# Fitting a helical minibinder to a bacterial MPN domain

How does a small protein cover a surface that is oily in one place and charged in the next? This site on a bacterial MPN domain-containing protein mixes aromatic rings, prolines and leucines with acidic side chains and exposed backbone. A binder has to displace water from the former without leaving the latter short of partners.

The target sequence: MLIMDTATYEAIRTHCAEGYPHEVCGLLVGKADGSVKTIVRAERARNLNTERAHDRYELDPMDFLRVDRSLDGTDLAIVGVYHSHPDHPARPSQTDLERAWPALSYLIVSVEKGSPVAARSWVLDEAAGQFREEPVQIEPTRNGSTGDAPAGNG

The starting 78-residue minibinder: GLAEVLRKKKKAKFRRLVAKGFMRQFENKYRAEVKSGKYNKKRVDWTGEMIEIFKDVVRKLTEEVARLEAEEERAKRQ

Structure prediction before any mutation:
């Protein structure tokens, strides 16, 4: 299960819309407790793949390392990756499956003609060799308290 | 306390698992690029550099896990 607030969800959707018609990607920062991941923020990352293939993205490993190192000394980790599918469903491609790592959540955002229309999260089932969809739960961001800022720490 | 040590160890093991995944992907990419012969030297050199960077990350996290395991043993004896 992937849990995030509305502000985090909208930040992801905004990034995916801004990138249309190109694929964009980013990192999901939060805590994992068994199969439940609670996301506290999204971090944009560069997609090194400039090809027009809709089933290919290549998250810049230097962005991963930068974000991962910035979480040293905290109780937060990178627990997932998101990427957009311009004009394609929010389902993993064969390439996504071949590149999947165990334990990470893969949030895919379908963007149709510049508008985000679906977001689905997937986890690699290593025993089956395939992705399994997990629930995505969007919780309200309290108005005027923690806002969109990371002040909602914890 | 013991709970804090266990939480830190779980995080370090998770980070190491992810770093090993990157290293494996770049190793596979390196072998494919060399085998195919269709990529230039700069791309092969970059892929090799990424392997070395993630290998170093894995090494450092392995050392951290070992340190936390020792802390765990001390905490259990107290």
């Amino acid at each position: 299960m992937l849990i995030m607030d509305t502000a985090t969800y909208e930040a992801i959707r905004t990034h995916c819309a801004e990138g249309y018609p190109h694929e964009v990607c980013g990192l999901l920062v939060g805590k994992a407790d068994g199969s439940v991941k609670t996301i506290v923020r999204a971090e944009r990352a560069r997609n090194l793949n400039t090809e027009r293939a809709h089933d290919r993205y290549e998250l810049d490993p230097m962005d991963f390392l930068r974000v991962d190192r910035s979480l040293d000394g905290t109780d937060l980790a990178i627990v997932g990756v998101y990427h957009s599918h311009p004009d394609h469903p929010a389902r993993p491609s064969q390439t996504d499956l071949e590149r999947a790592w165990p334990a990470l959540s893969y949030l895919i955002v379908s963007v149709e003609k510049g508008s985000p229309v679906a977001a689905r999260s997937w986890v690699l089932d290593e025993a089956a060799g395939q992705f399994r969809e997990e629930p995505v739960q969007i919780e309200p961001t309290r108005n005027g308290s923690t806002g969109d800022a990371p002040a909602g720490n914890g | 306390g013991l709970a804090e040590v266990l939480r830190k160890k779980k995080k370090a093991k998770f980070r190491r698992l992810v770093a090993k995944g990157f290293m494996r992907q770049f190793e596979n990419k390196y072998r494919a690029e060399v085998k195919s012969g269709k990529y230039n030297k700069k791309r092969v050199d970059w892929t090799g550099e990424m392997i070395e960077i993630f290998k170093d990350v894995v090494r450092k996290l392995t050392e951290e896990v070992a340190r936390l395991e020792a802390e765990e043993e001390r905490a259990k004896r107290q």

None of these binders has been made or tested, and all structures and binding effects are predictions. Each variant is built on the best design so far, called the template, and compared with it. Target residues are labelled as such, and all others belong to the binder.

## 1. Val18Phe and Phe22Ala

On the binder's first helix, Val18 touches target Phe64 and Leu104, while Phe22 meets target Pro61, Phe64 and Trp101. After these substitutions, the binder is predicted to lose much of its affinity. No reliable bound structure emerges, so contacts cannot explain the loss.

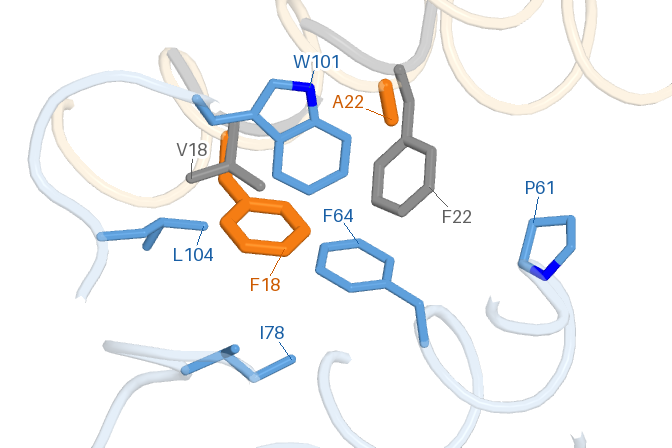
Val18Phe and Phe22Ala near target Phe64 and Trp101, with old side chains gray, new ones orange and target residues blue. Throughout, dashed lines are the polar contacts of just the one model drawn; only those that persist from model to model count as bonds in the text.

## 2. Lys10Thr and Val18Tyr

Lys10, on the first helix, grazes target Ala32 and Gly34, and Val18 rests on target Phe64 and Leu104. This variant shows reduced predicted binding. Thr10 makes no lasting contact. Tyr18 adds target Trp101 and Ile78, hydrogen bonding to the latter's backbone, but Phe14 and Gln25 each lose a contact. The larger ring may unsettle its neighbors.

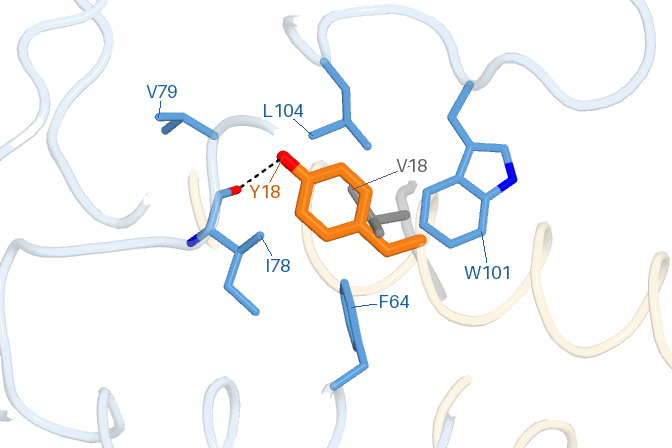
Val18Tyr among target Phe64, Ile78, Trp101 and Leu104.

## 3. Phe14Gln and Phe54Gln

Phe14, on the first helix, covers target Val79, Ala103 and Leu104. Phe54, on the second, covers target Pro61, Phe64 and Leu65. Swapping both for glutamine weakens computed affinity. Gln14 hydrogen bonds to the backbone of target Ile78, while Gln54 only brushes target Pro61. That bond probably cannot repay the lost hydrophobic packing.

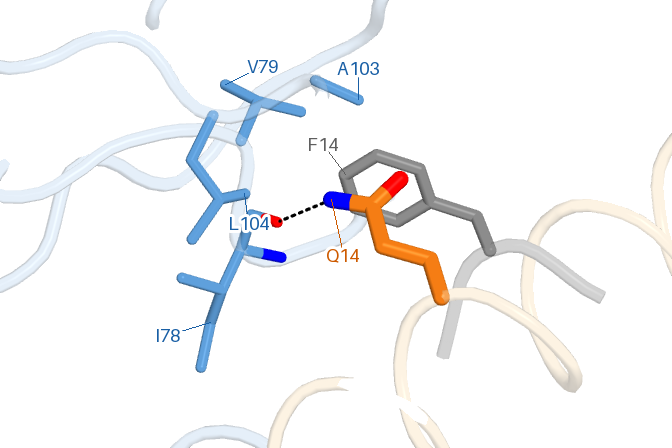
Phe14Gln beside target Ile78, Val79, Ala103 and Leu104.

## 4. Arg15Ala and Val18Ser

Arg15, on the first helix, forms salt bridges with target Asp68 and Asp72, and Val18 contacts target Phe64 and Leu104. Predicted binding after these substitutions is far weaker. The binder finds no dependable placement, plausibly because charge pairing and a nonpolar contact disappear together.

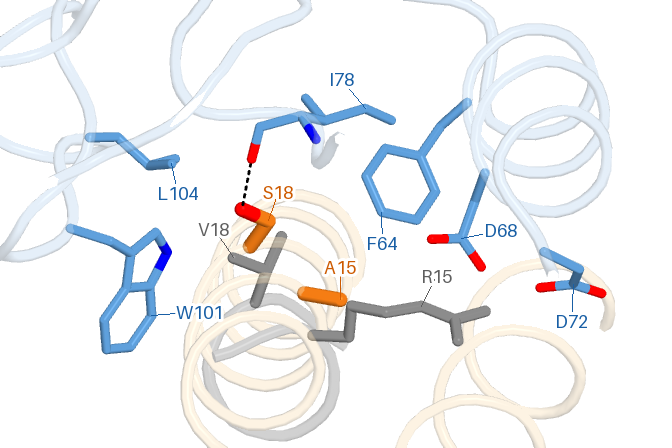
Arg15Ala and Val18Ser near target Phe64, Asp68, Asp72 and Leu104.

## 5. Gly21Met and Phe22Val

Gly21 skims target Trp101, beside Phe22 on target Pro61, Phe64 and Trp101. Against the template, this variant loses on modelled affinity. Met21 reaches target Pro102, but Val22 keeps only target Trp101. Valine may be too short to span this patch.

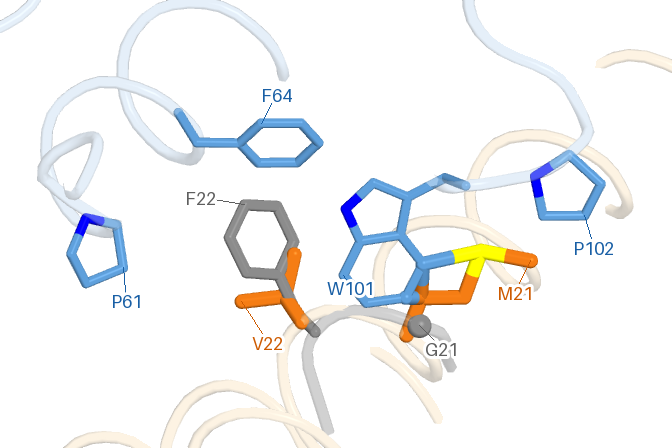
Gly21Met and Phe22Val with target Pro61, Phe64, Trp101 and Pro102.

## 6. Phe22Ile and Phe54Val

Both phenylalanines touch target Pro61 and Phe64, from different helices. This variant is expected to bind far more weakly than the template. Ile22 retains only target Phe64, and Val54 scarcely reaches target Leu65. Shrinking both side chains probably leaves their shared patch underfilled.

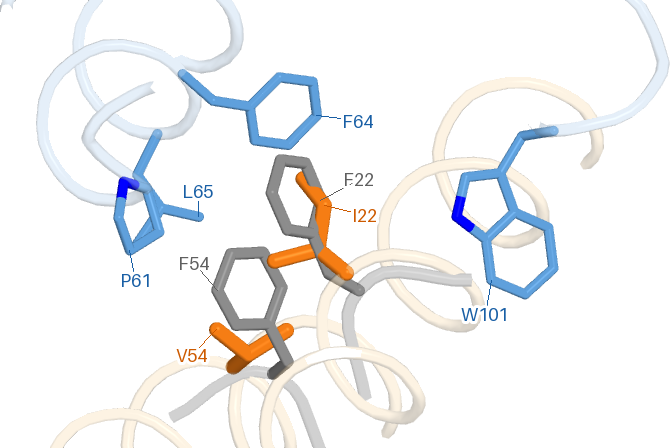
Phe22Ile and Phe54Val around target Pro61, Phe64, Leu65 and Trp101.

## 7. Arg31Tyr and Thr62Glu

Arg31 on the first helix and Thr62 on the second have no lasting target contacts. After the substitutions, predicted affinity is roughly level with the template's. Neither new residue engages the target, which likely explains the tie. The starting design remains the template.

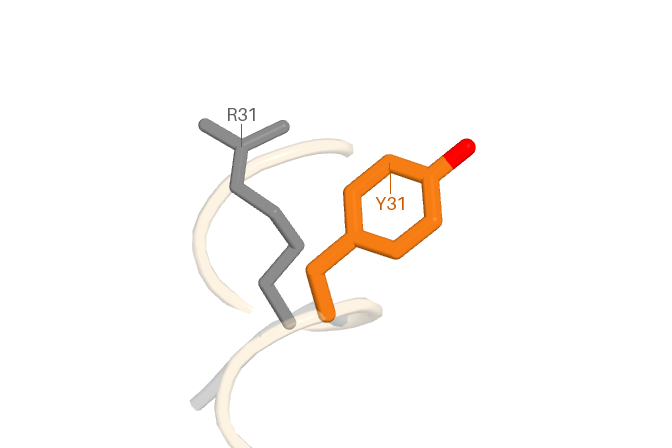
Arg31Tyr, with no target residue close enough to draw.

## 8. Val18Met and Met50Ile

Val18 sits against target Phe64 and Leu104, and Met50, on the second helix, against target Pro61 and Met62. This variant shows improved predicted binding and becomes the template.

Both new residues keep those partners. Arg15 adds packing against target Asp68, while Phe14, Gln25 and Phe54 each shed a contact. Flexible methionine may fill its space better than valine, but the contacts give no clear explanation, and either substitution could be responsible.

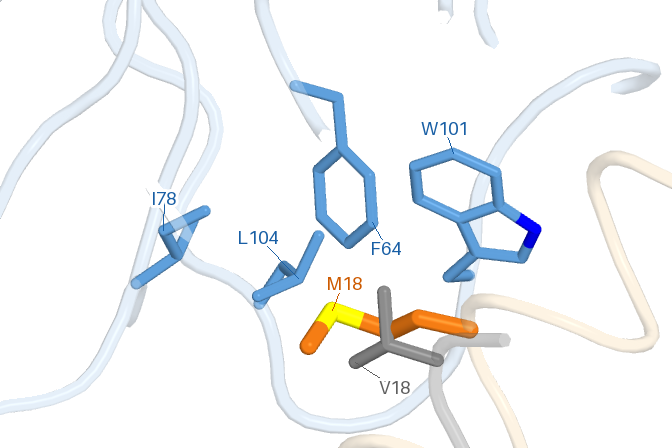
Val18Met among target Phe64, Ile78, Trp101 and Leu104.

## 9. Arg15Gly and Arg43His

Arg15 pairs with target Asp68 and Asp72, whereas Arg43, on the second helix, has no regular target partner. These substitutions sharply weaken computed affinity. Gly15 merely grazes target Phe64, His43 stays unengaged, and Trp46 loses target Pro61. The missing salt bridges are the likely cause, and glycine may also loosen the helix.

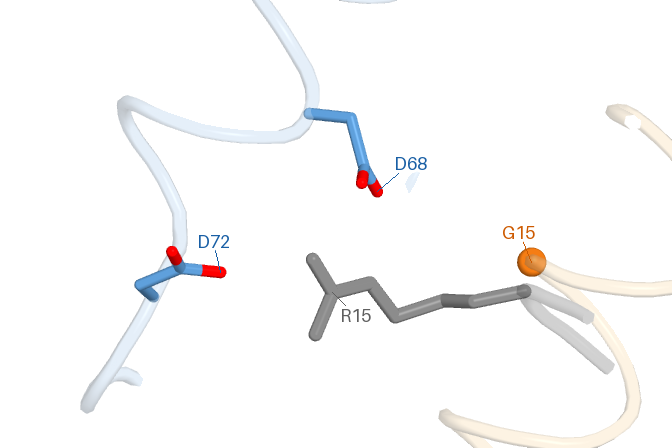
Arg15Gly opposite target Asp68 and Asp72.

## 10. Arg15Glu and Phe26Val

Arg15 bridges the target's aspartates, and Phe26, farther along the same helix, leans on target Pro61. Modelled binding after this change is much weaker. There is no trustworthy complex to inspect, but glutamate would presumably be repelled by the acidic pair.

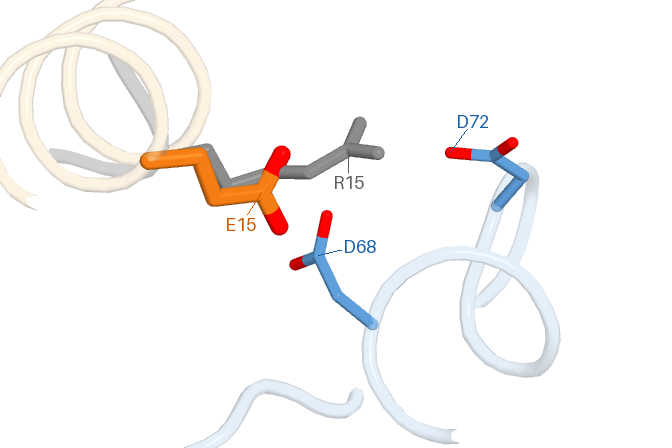
Arg15Glu, laid onto the template's pose, near target Asp68 and Asp72.

## 11. Phe22Ile and Asn40Ser

Phe22 contacts target Pro61, Phe64 and Trp101, while Asn40 lies in a loop without a stable target contact. Against the template, this variant wins on predicted affinity, and both substitutions carry forward.

Ile22 holds target Phe64 and Trp101, and Ser40 remains unengaged, so the fit of isoleucine is the likelier cause. Its poor showing in variant 6 may reflect the accompanying Phe54Val, or the different residues then at positions 18 and 50.

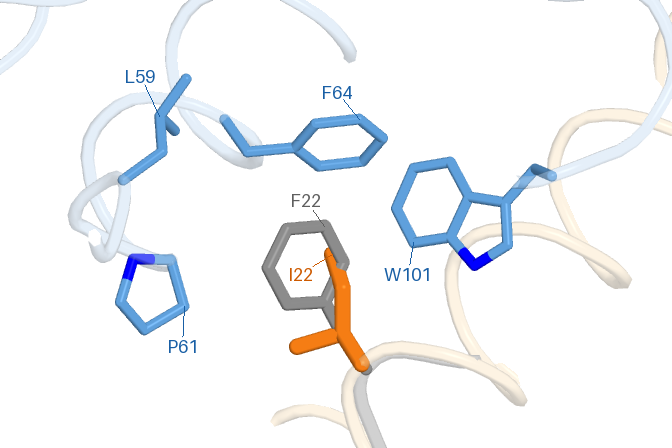
Phe22Ile beside target Leu59, Pro61, Phe64 and Trp101.

## 12. Ile22Thr and Val57Lys

Ile22 lies against target Phe64 and Trp101, and Val57, on the second helix, brushes target Leu65 and Arg69. This variant is expected to bind much more weakly than the template. Lys57 gains a salt bridge to target Asp68, but Thr22 hardly reaches target Trp101, which Met18 also loses. A small polar residue probably covers the target's rings poorly.

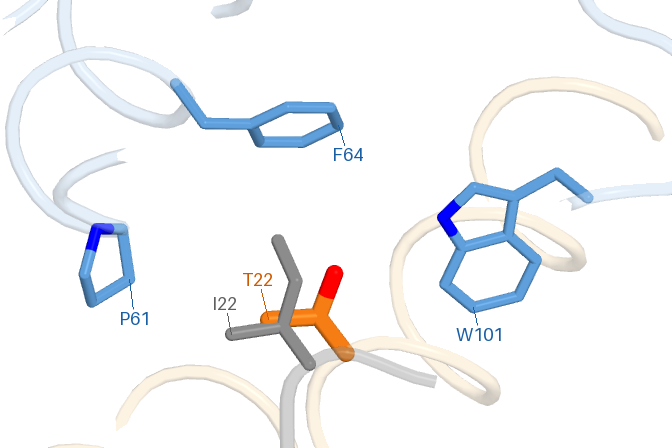
Ile22Thr near target Pro61, Phe64 and Trp101.

## 13. Arg15Tyr and Ile22Thr

Arg15 engages the target's acidic pair, and Ile22 its aromatic pair. After these substitutions, the binder is predicted to suffer a large loss in affinity. Its placement is uncertain, but neutral tyrosine cannot form salt bridges, and threonine likely weakens the hydrophobic packing.

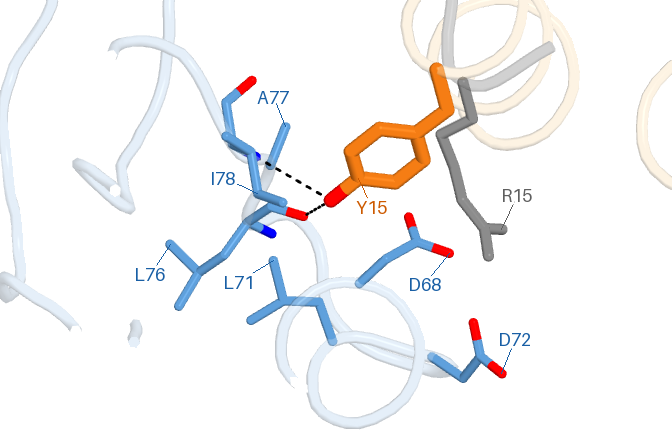
Arg15Tyr near target Asp68, Leu71, Asp72 and Ile78.

## 14. Arg15His and Val57Glu

Arg15 pairs with target Asp68 and Asp72, while Val57 lightly touches target Leu65 and Arg69. This variant shows greatly reduced computed binding. His15 hydrogen bonds to target Asp68 but makes no salt bridge. Glu57 pairs with target Arg69, though the like-charged Lys60 now sits near that arginine too. Shorter and mostly neutral, histidine seems a poor stand-in for Arg15.

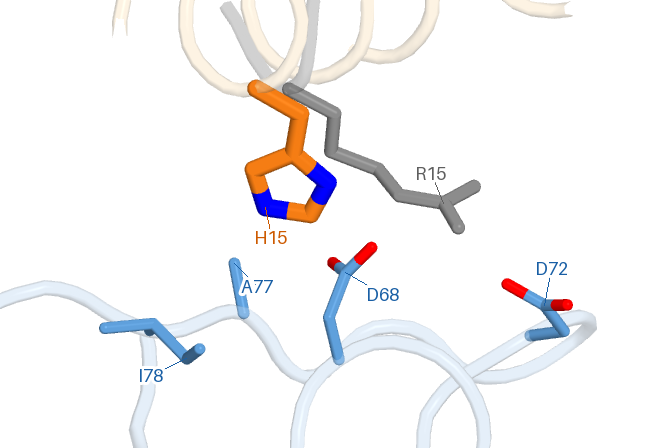
Arg15His beside target Asp68 and Asp72.

## 15. Lys11Leu and Ile53Arg

Lys11, on the first helix, hydrogen bonds to the backbone of target Leu71, Thr74 and Leu76. Ile53, on the second, touches target Met62. The substitutions leave predicted affinity about as it is, and the template stays. Leu11 meets target Asp75, Arg53 spans target Met62 and Leu65, and Phe14 and Arg15 rearrange their contacts. New packing may offset the lost hydrogen bonds.

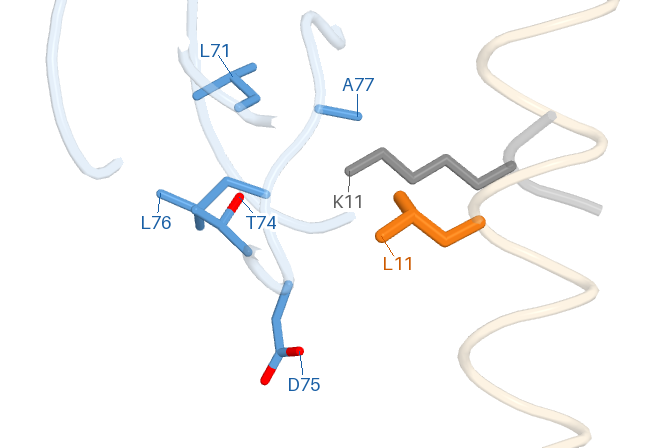
Lys11Leu alongside target Leu71, Thr74, Asp75 and Leu76.

## 16. Arg15Asn and Met18Phe

Arg15 holds the target's aspartates, and Met18 nestles among target Phe64, Trp101 and Leu104. Predicted binding after these substitutions is far weaker. No convincing bound arrangement appears. Asparagine lacks arginine's charge and reach, and a rigid ring may fit position 18 poorly.

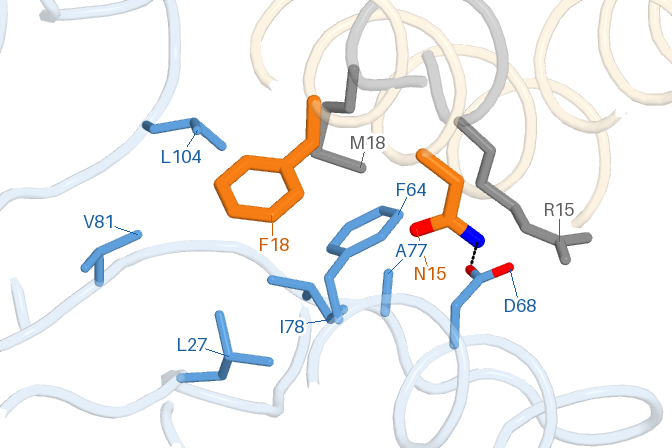
Arg15Asn and Met18Phe near target Phe64, Asp68, Ile78 and Leu104.

## 17. Lys11Asn and Arg15Lys

Lys11 bonds to the target's backbone, one helical turn from Arg15 and its salt bridges. Against the template, this variant loses heavily on modelled affinity. Lys15 keeps the bridges to target Asp68 and Asp72, but Asn11 only skims target Ala77, and Met18 loses target Trp101. The cost may come from uncompensated backbone bonds, or from lysine imitating arginine imperfectly.

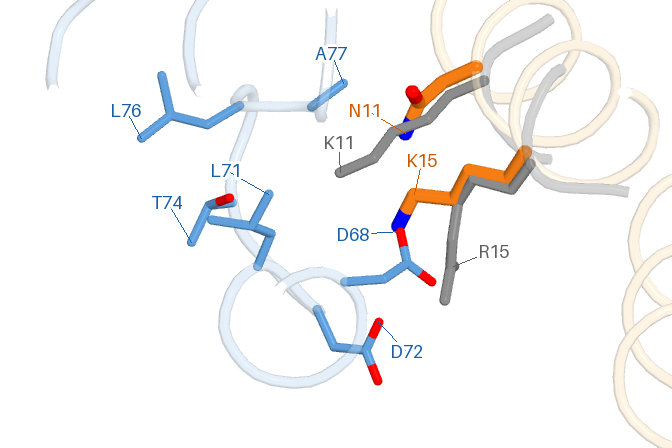
Lys11Asn and Arg15Lys with target Asp68, Leu71, Asp72, Thr74 and Leu76.

## 18. Lys11Phe and Ile22Glu

Lys11 reaches the backbone of target Leu71, Thr74 and Leu76, and Ile22 covers target Phe64 and Trp101. This variant is expected to bind far more weakly than the template. Phe11 rests on target Asp75, and Glu22 keeps only target Phe64. Placing a carboxylate on an oily patch probably compounds the loss of hydrogen bonds.

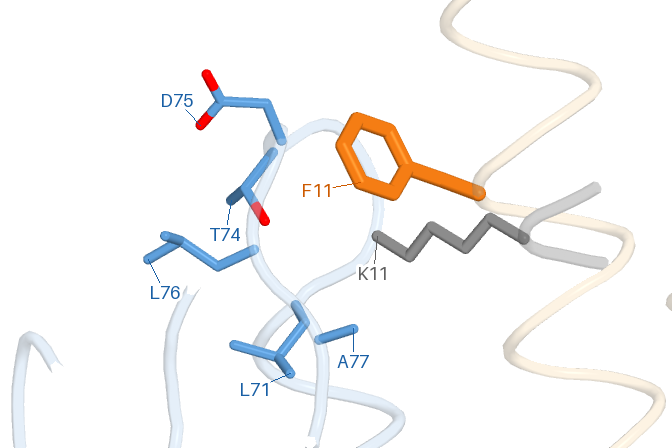
Lys11Phe beside target Leu71, Thr74, Asp75 and Leu76.

## What this target wants

The best design is variant 11, which carries Val18Met, Phe22Ile, Asn40Ser and Met50Ile. It is predicted to bind far better than the start, with a confidently modelled interface.

Its sequence: GLAEVLRKKKKAKFRRLMAKGIMRQFENKYRAEVKSGKYSKKRVDWTGEIIEIFKDVVRKLTEEVARLEAEEERAKRQ

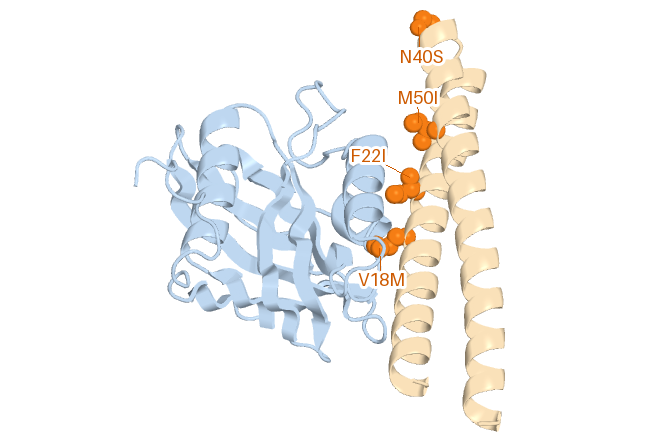
The final complex, with the target pale blue, the binder pale orange and the side chains changed from the start as orange spheres.

The predictions favor a hydrophobic center with polar contacts on either side. Over target Phe64, Trp101 and Leu104, they prefer medium-sized nonpolar side chains: methionine at binder position 18 and isoleucine at 22. Phe14 covers target Ala103 and Leu104, while Phe26, Trp46, Ile50, Ile53 and Phe54 gather around target Pro61 and Met62.

At the flanks, the favored design sets Arg15 against target Asp68 and Asp72, Lys29 against target Glu58, and Lys11 against exposed target backbone. Every variant replacing Arg15 fares far worse, though each carries a second substitution. Lys11 appears more negotiable, since leucine is tolerated alongside Ile53Arg.

With the same caution about paired substitutions, the predictions argue against aromatic rings or serine at position 18, small or polar residues at 22, stripping the rings from 14 and 54, and neutral or acidic residues at 15.